The target was a glyoxalase-like domain-containing protein from Actinomycetes.

Target sequence: MTVSVRTIVLDSLRPRSLAGFYAEVTGWKLREDEDVDEWAVLVNPDGGVNLAFQYAADFKPTTWPAQDRPQMLHLDLGVDDLDAEQERVLGLGARLLDTQRTFRVYADPEGHTFCLCAC

Starting minibinder sequence: GYSRYRLNITVKPLDKNKKFEAKSAKAINKETGKIIDLKILSVTLFESGSAFFELEDKKGEVIPIFIFPDYTEKDGNITYEQDSVRLPN

The two are predicted to dock like this:
């Protein structure tokens, strides 16, 4: 393979802090050899695509479901127990935006949308 | 703008993981050395040792901050330290 997806990158006002949110959600670990105010990486333990958080001074939250600032991309996170995971992510600073039968939409602490999915 | 700060947040747990006494949240501008105080609106502690805070700045803006386990305990107080974090000026 000559081209691969190595990292999904989220813009962030506080990369280390946002990485901390997703570290608690996923159990993935922060890579310690970075300037985490500029670039924070959560390492996929399975060796696949990592998550990263890049400082963006002008970052604005999505307005989803309004499309003034659309999500463009979002994480779709598989979970075993949707109610338990919802309680956990709300305690970490997420906000619930929408509830569907097999998935729910949230804003992370900086306003990126993500889903929890009981697939 | 945003500047880089060293952040120190001190709380006193009153029971296991449910009630806290907010003590202080201070941030030191890493370039100028000026100290600002932040109001602790809420804190959630996790089994991992990480903590989530909602802090309020002088303009009333709520700043959500997740802190990885890096704390000290003294006299029943827990102090969380972040060597560098961006906060609004």

Every structure described here, and every gain, loss or lack of change, was computed rather than measured.

## Candidate 1: S50Y and I65L

Substituting S50Y and I65L into the starting binder reduced predicted binding. S50, on strand 4, had hydrogen-bonded to target E24, while I65, on strand 5, only grazed target R14 and S17. The candidate had no reliable pose. Tyrosine may have been too long to place its hydroxyl where serine's sat, but the two effects could not be separated.

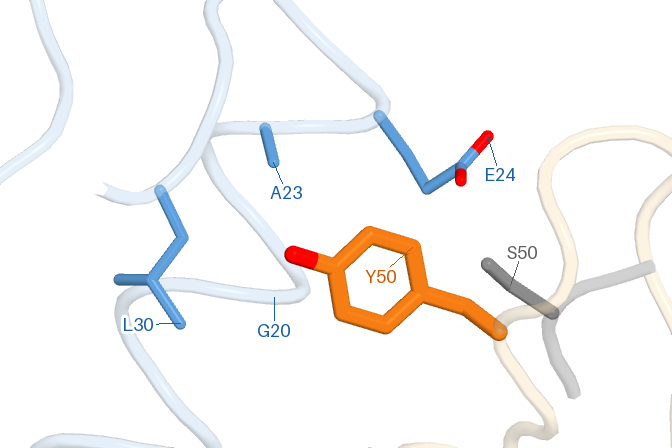
Binder S50Y, with the old side chain in gray, the new one in orange, and target G20, A23, E24 and L30 in blue. Throughout, dashed lines are the polar contacts of just the one model drawn; the text counts only contacts that most of the models share.

## Candidate 2: R4H

R4H made a poorer predicted binder than the start. From strand 1, R4 had formed salt bridges with the target's acidic cluster of D35, D37 and E38. The new geometry was uncertain, but histidine is shorter and mostly neutral, so it probably could not replace those interactions.

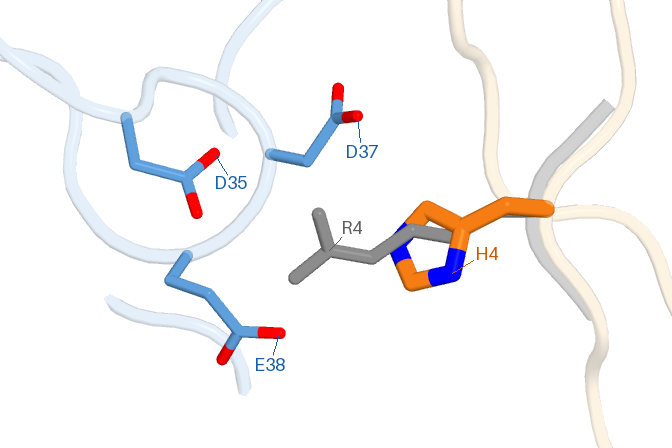
Binder R4H beside target D35, D37 and E38.

## Candidate 3: R4H and P64Y

With R4H and P64Y together, the design was far less likely to bind, by the model. P64, on strand 5, had rested against target P109, and no dependable pose emerged for the variant. Since R4H alone cost less, the tyrosine appeared to add damage, perhaps by crowding a compact proline-to-proline contact.

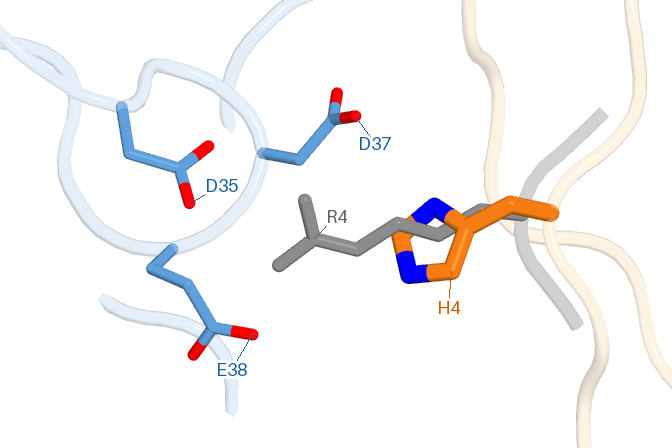
The R4H substitution of this pair, with target D35, D37 and E38.

## Candidate 4: S84K

S84K left predicted binding essentially unchanged and was not kept. On strand 8, serine's hydrogen bond to target D37 gave way to simple packing by lysine. No salt bridge formed despite the opposite charges, and binder V85 and R86 lost their packing against target R14 and D37, respectively.

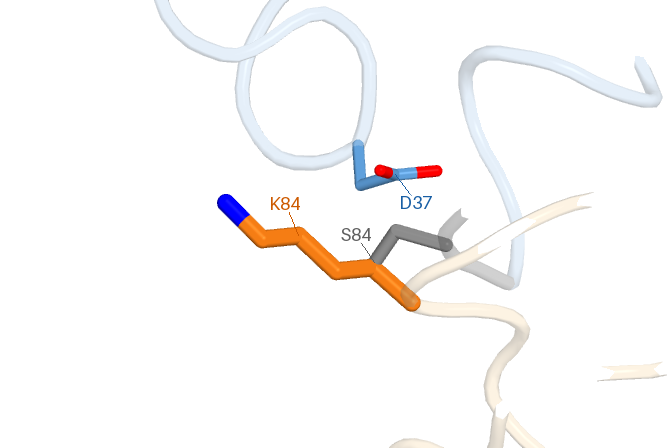
Binder S84K next to target D37.

## Candidate 5: P64T and R86Y

The combination of P64T and R86Y was predicted to be damaging. R86, on strand 8, had made a salt bridge with target E38, hydrogen-bonded to the backbone of target D37 and lain against target D37 and Y55, while its own backbone bonded to target R14. Tyrosine removed the charge from this network, and threonine replaced the ring facing target P109. Without a trustworthy pose, neither could be singled out.

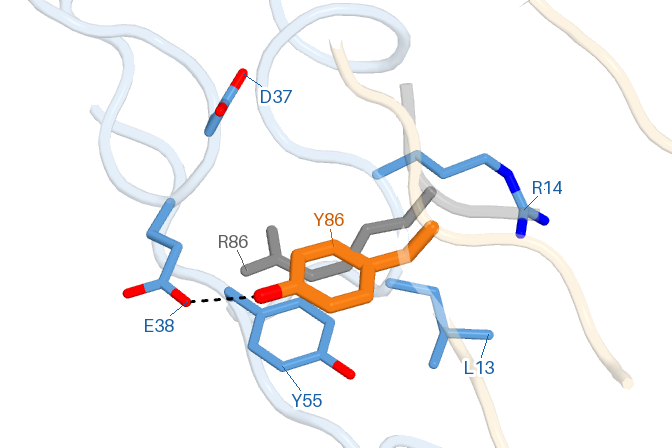
Binder R86Y among target L13, R14, D37, E38 and Y55.

## Candidate 6: R86K

R86K alone was predicted to diminish binding greatly. The complex could not be modelled with confidence, although lysine preserved the charge facing target E38. The likely lesson was that this site favored arginine's flat guanidinium group, which can engage a carboxylate and a backbone carbonyl at once.

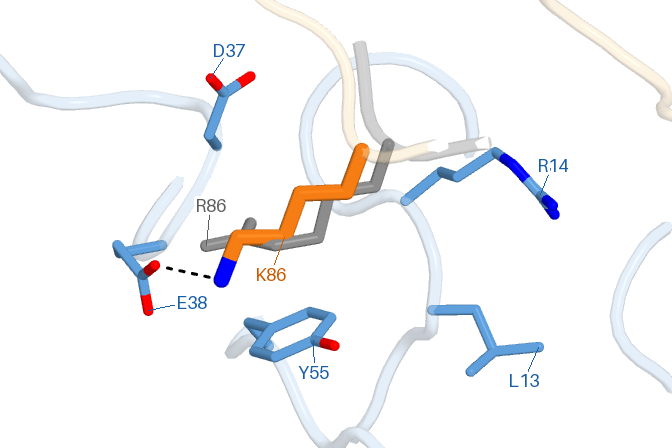
Binder R86K with target L13, R14, D37, E38 and Y55.

## Candidate 7: T44Q

T44Q was predicted to be tolerated, with no real gain. On strand 3, threonine had only brushed target G91, whereas the longer glutamine settled against it. That extra peripheral contact seemed to count for little, and the start remained the running best.

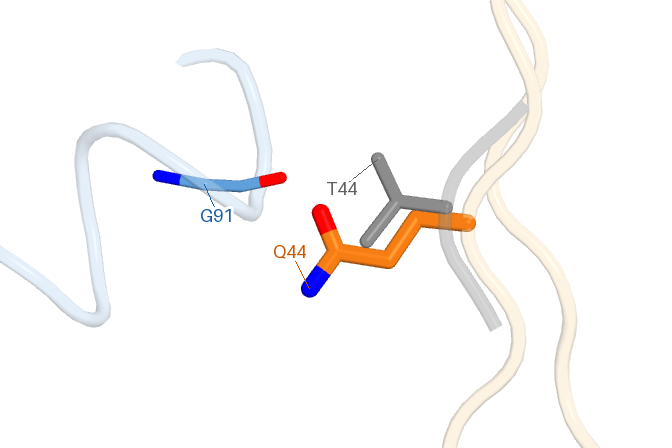
Binder T44Q near target G91.

## Candidate 8: F66K

Predicted binding was sharply reduced by F66K. From strand 5, F66 had nestled among target S17, G20, F21, E24 and L92, with a backbone hydrogen bond to S17. The variant's placement was unreliable, but lysine presumably lost the ring's broad packing and brought a charge into a partly nonpolar site, a cost the nearby glutamate did not offset.

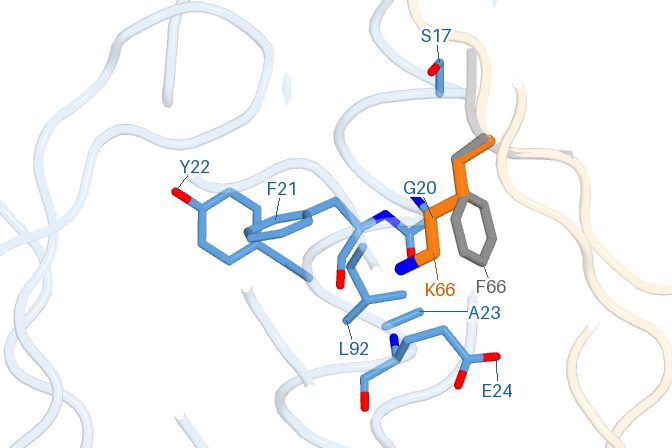
Binder F66K laid onto the earlier design's pose, with target S17, G20, F21, Y22, A23, E24 and L92.

## Candidate 9: T44K and F52A

T44K with F52A gave a better predicted binder, which became the running best. K44 just skimmed target G91, as threonine had. On strand 4, F52 had lain against target L92 and G93, whereas alanine scarcely reached L92. Elsewhere, target D37 switched its salt bridge from binder R4 to R86 and lost its hydrogen bond with binder S84. These contacts did not readily explain the gain, and neither substitution could be credited alone.

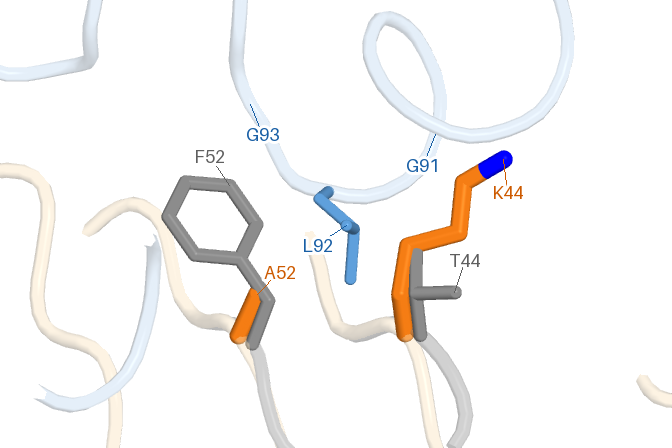
Binder F52A and T44K with target G91, L92 and G93.

## Candidate 10: K44N and P64W

Against the new running best, K44N with P64W was predicted to be severely damaging. K44 had made only a glancing contact with target G91, while P64 sat against target P109. No firm pose was obtained. The result echoed the earlier aromatic substitution at binder position 64 and suggested limited room there, though asparagine may have contributed.

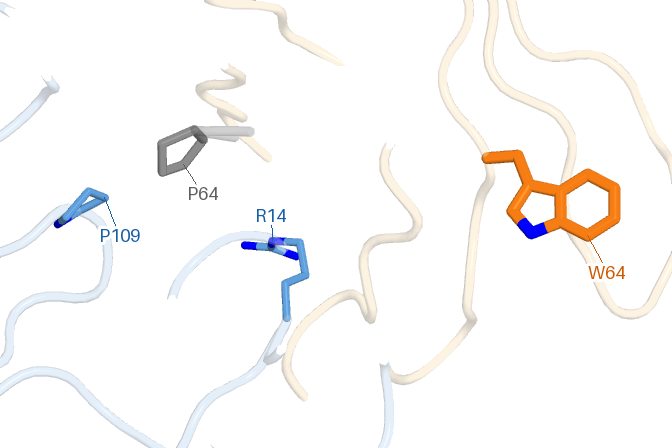
Binder P64W laid onto the earlier design's pose, beside target R14 and P109.

## Candidate 11: S48R and D83Y

The loop substitutions S48R and D83Y produced a much poorer predicted binder. S48 had hydrogen-bonded to target E24, and D83 had been in marginal contact with target R16. Arginine could in principle pair with E24, but may have been too large for serine's place. With the pose uncertain, the cause stayed unresolved.

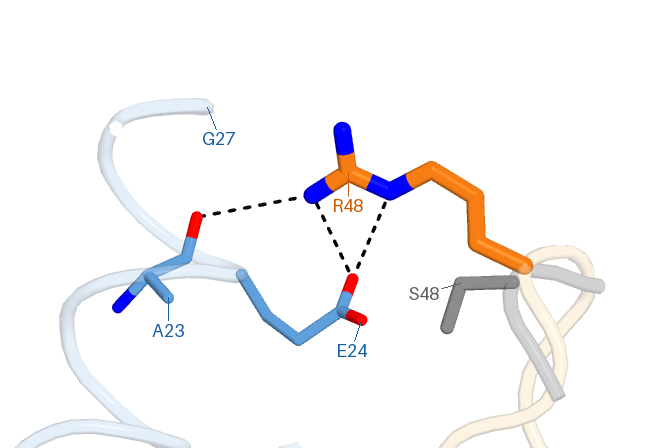
Binder S48R with target A23, E24 and G27.

## Candidate 12: R4K and R86Y

By the model, R4K with R86Y made the design less likely to bind. K4 kept the salt bridge to target E38 but lost the one to D35. Y86 retained the backbone hydrogen bond to target R14 and the contact with target Y55, but traded salt bridges to target D37 and E38 for a hydrogen bond and packing with E38. Its bond to the D37 backbone also disappeared. Binder S84 regained its hydrogen bond to D37, apparently too little to offset the reduced charge pairing.

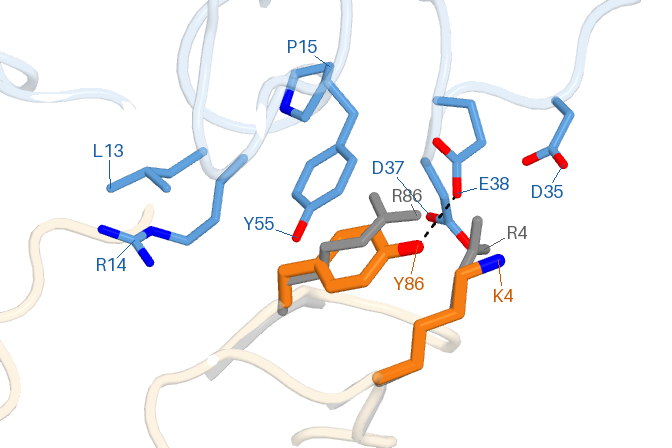
Binder R86Y and R4K with target L13, R14, P15, D35, D37, E38 and Y55.

## Candidate 13: R86Y

On its own, R86Y reduced predicted binding. Tyrosine lay against target D37, E38 and Y55 and hydrogen-bonded to E38, but arginine's salt bridges and the backbone hydrogen bonds were gone. Binder R4 and S84 both re-engaged target D37 without making up the difference. A neutral ring seemed a poor substitute at this acidic patch, even with R4 intact.

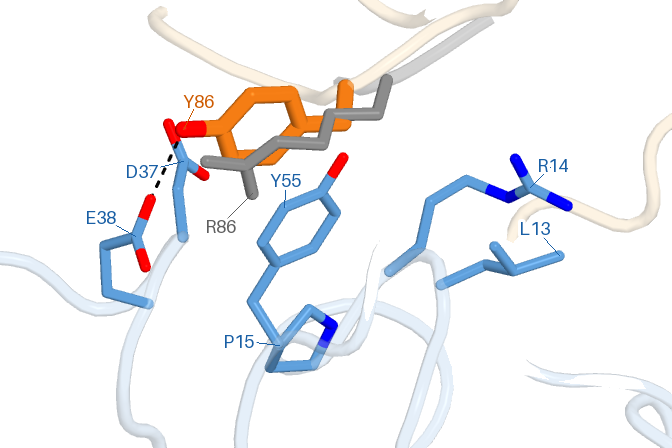
Binder R86Y with target L13, R14, P15, D37, E38 and Y55.

## Candidate 14: F68W

Predicted binding was about the same with F68W, which was not carried forward. At this loop position, tryptophan preserved phenylalanine's contacts with target R16, A19, G20, A23 and L30 and added a hydrogen bond to the R16 backbone. Target D37 regained its bond with binder S84 but lost its salt bridge with binder R86. The site appeared to accept a larger ring without rewarding it.

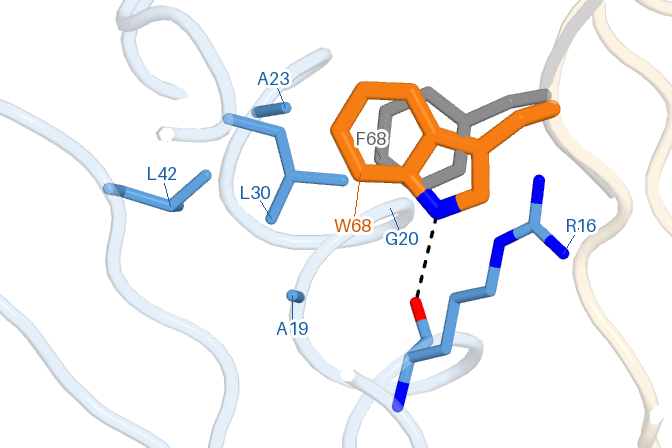
Binder F68W among target R16, A19, G20, A23, L30 and L42.

## Candidate 15: P69R

P69R was predicted to boost binding greatly and joined T44K and F52A in the running best. The loop proline had made no persistent target contact, whereas arginine formed a salt bridge with target E24. Its neighbors shifted too: binder F66 exchanged packing against target S17 for L92, and binder F68 left target R16 and A19 and gained E24. The new charge pair was the simplest explanation, although releasing proline's backbone constraint may also have helped the loop settle along the target helix.

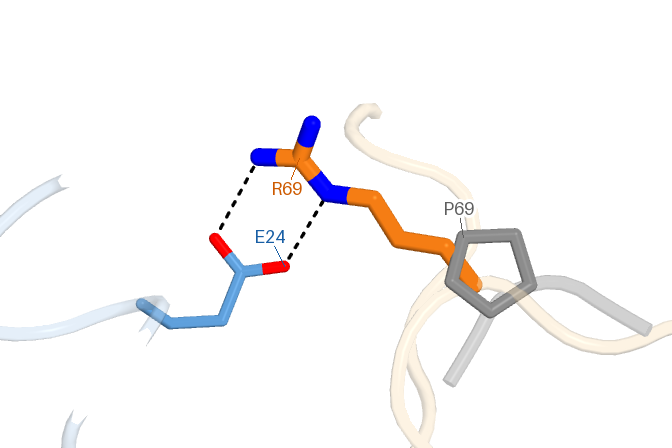
Binder P69R and target E24.

## Candidate 16: F46L and S48T

F46L and S48T together were predicted to be tolerated, leaving the running best as it was. On strand 3, leucine kept phenylalanine's contact with target L92 but not G91. T48 preserved the hydrogen bond to target E24 and added packing against it, while binder K44 gained a hydrogen bond to the backbone of target L90. These small exchanges may have balanced out.

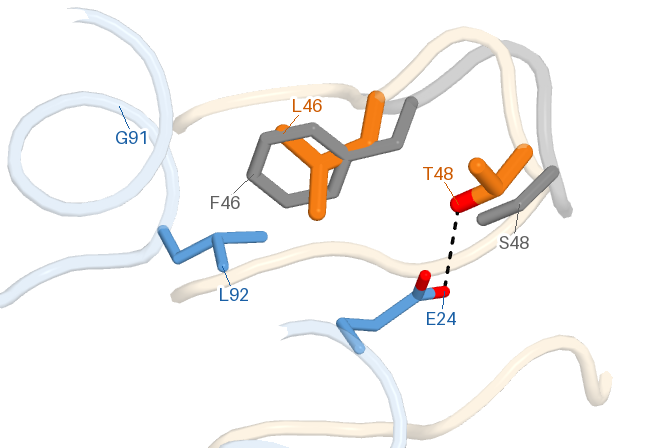
Binder F46L and S48T with target E24, G91 and L92.

## Candidate 17: F46L and F68Y

Pairing F46L with F68Y improved predicted binding, and both were carried forward. L46 again contacted target L92, and binder K44 again bonded to the backbone of target L90. Y68 covered target G20, A23 and E24 just as phenylalanine had. The contrast with the previous candidate hinted at a contribution from tyrosine, but that candidate also contained S48T, and no new contact of the hydroxyl explained the gain.

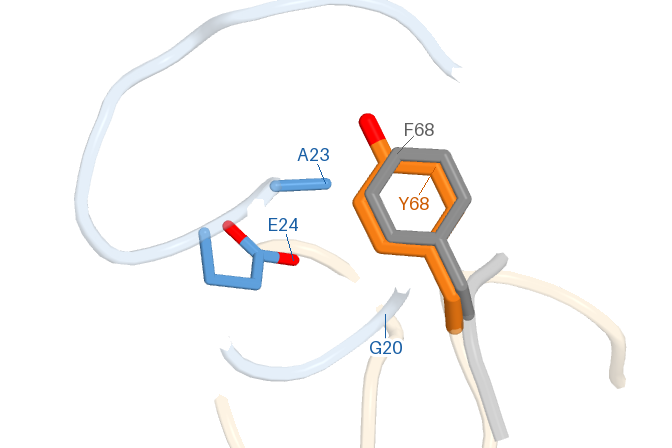
Binder F68Y with target G20, A23 and E24.

## Candidate 18: R69P and Q82R

R69P with Q82R made the design far less likely to bind, by the model. Restoring proline removed the salt bridge to target E24, and binder S50 and Y68 also stopped packing against that residue. On strand 7, R82 kept glutamine's contact with target R16 but brought like charges together. The earlier P69R result suggested that the reversal mattered, and repulsion may have added to the loss.

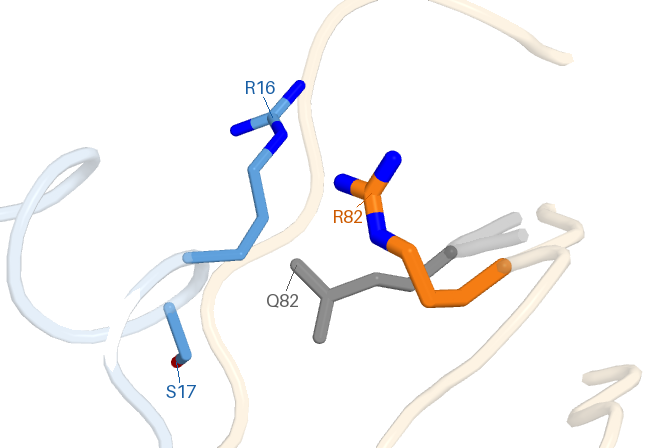
Binder Q82R beside target R16 and S17.

## The final design

Candidate 17 was the overall best, carrying T44K, F46L, F52A, F68Y and P69R. It was a far better predicted binder than the start, and its interface was modelled with confidence.

Final sequence: GYSRYRLNITVKPLDKNKKFEAKSAKAINKETGKIIDLKILSVKLLESGSAAFELEDKKGEVIPIFIYRDYTEKDGNITYEQDSVRLPN

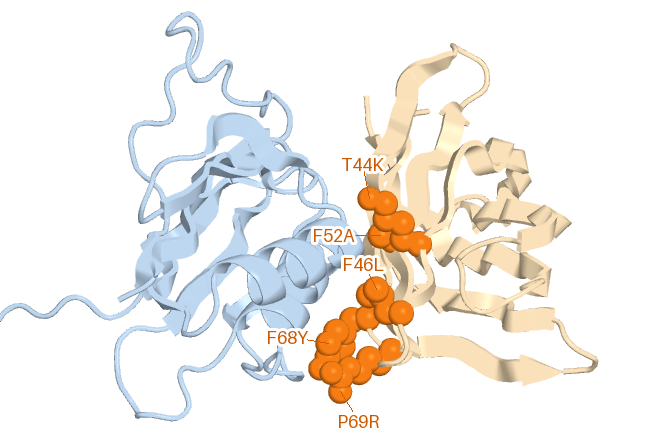
The whole final complex, with the target in pale blue, the binder in pale orange and side chains that differ from the start as orange spheres.

## What this target wants from a binder

The predictions favored arginines at two acidic sites, with aromatic packing along the target helix. Binder R4 and R86 served the target's D35, D37 and E38 cluster, and every candidate replacing either lost ground, even with lysine. Binder R69, facing target E24, gave the clearest gain from a single substitution. Small hydroxyl side chains at binder positions 48 and 50 hydrogen-bonded to the same glutamate.

For packing, the predictions favored phenylalanine at binder position 66 and an aromatic ring at 68, where the best design had tyrosine. The edge near target L90 to G93 was more permissive: binder K44, L46 and A52 all appeared in improved candidates, though none was tested alone.

The changes to avoid were a lysine at binder position 66, a return to proline at 69 and loss of the arginines. On the less direct evidence of paired substitutions, the predictions also disfavored replacing binder P64, especially with a large ring, adding bulky side chains at 48 or 50, and placing a positive charge at 82 beside target R16.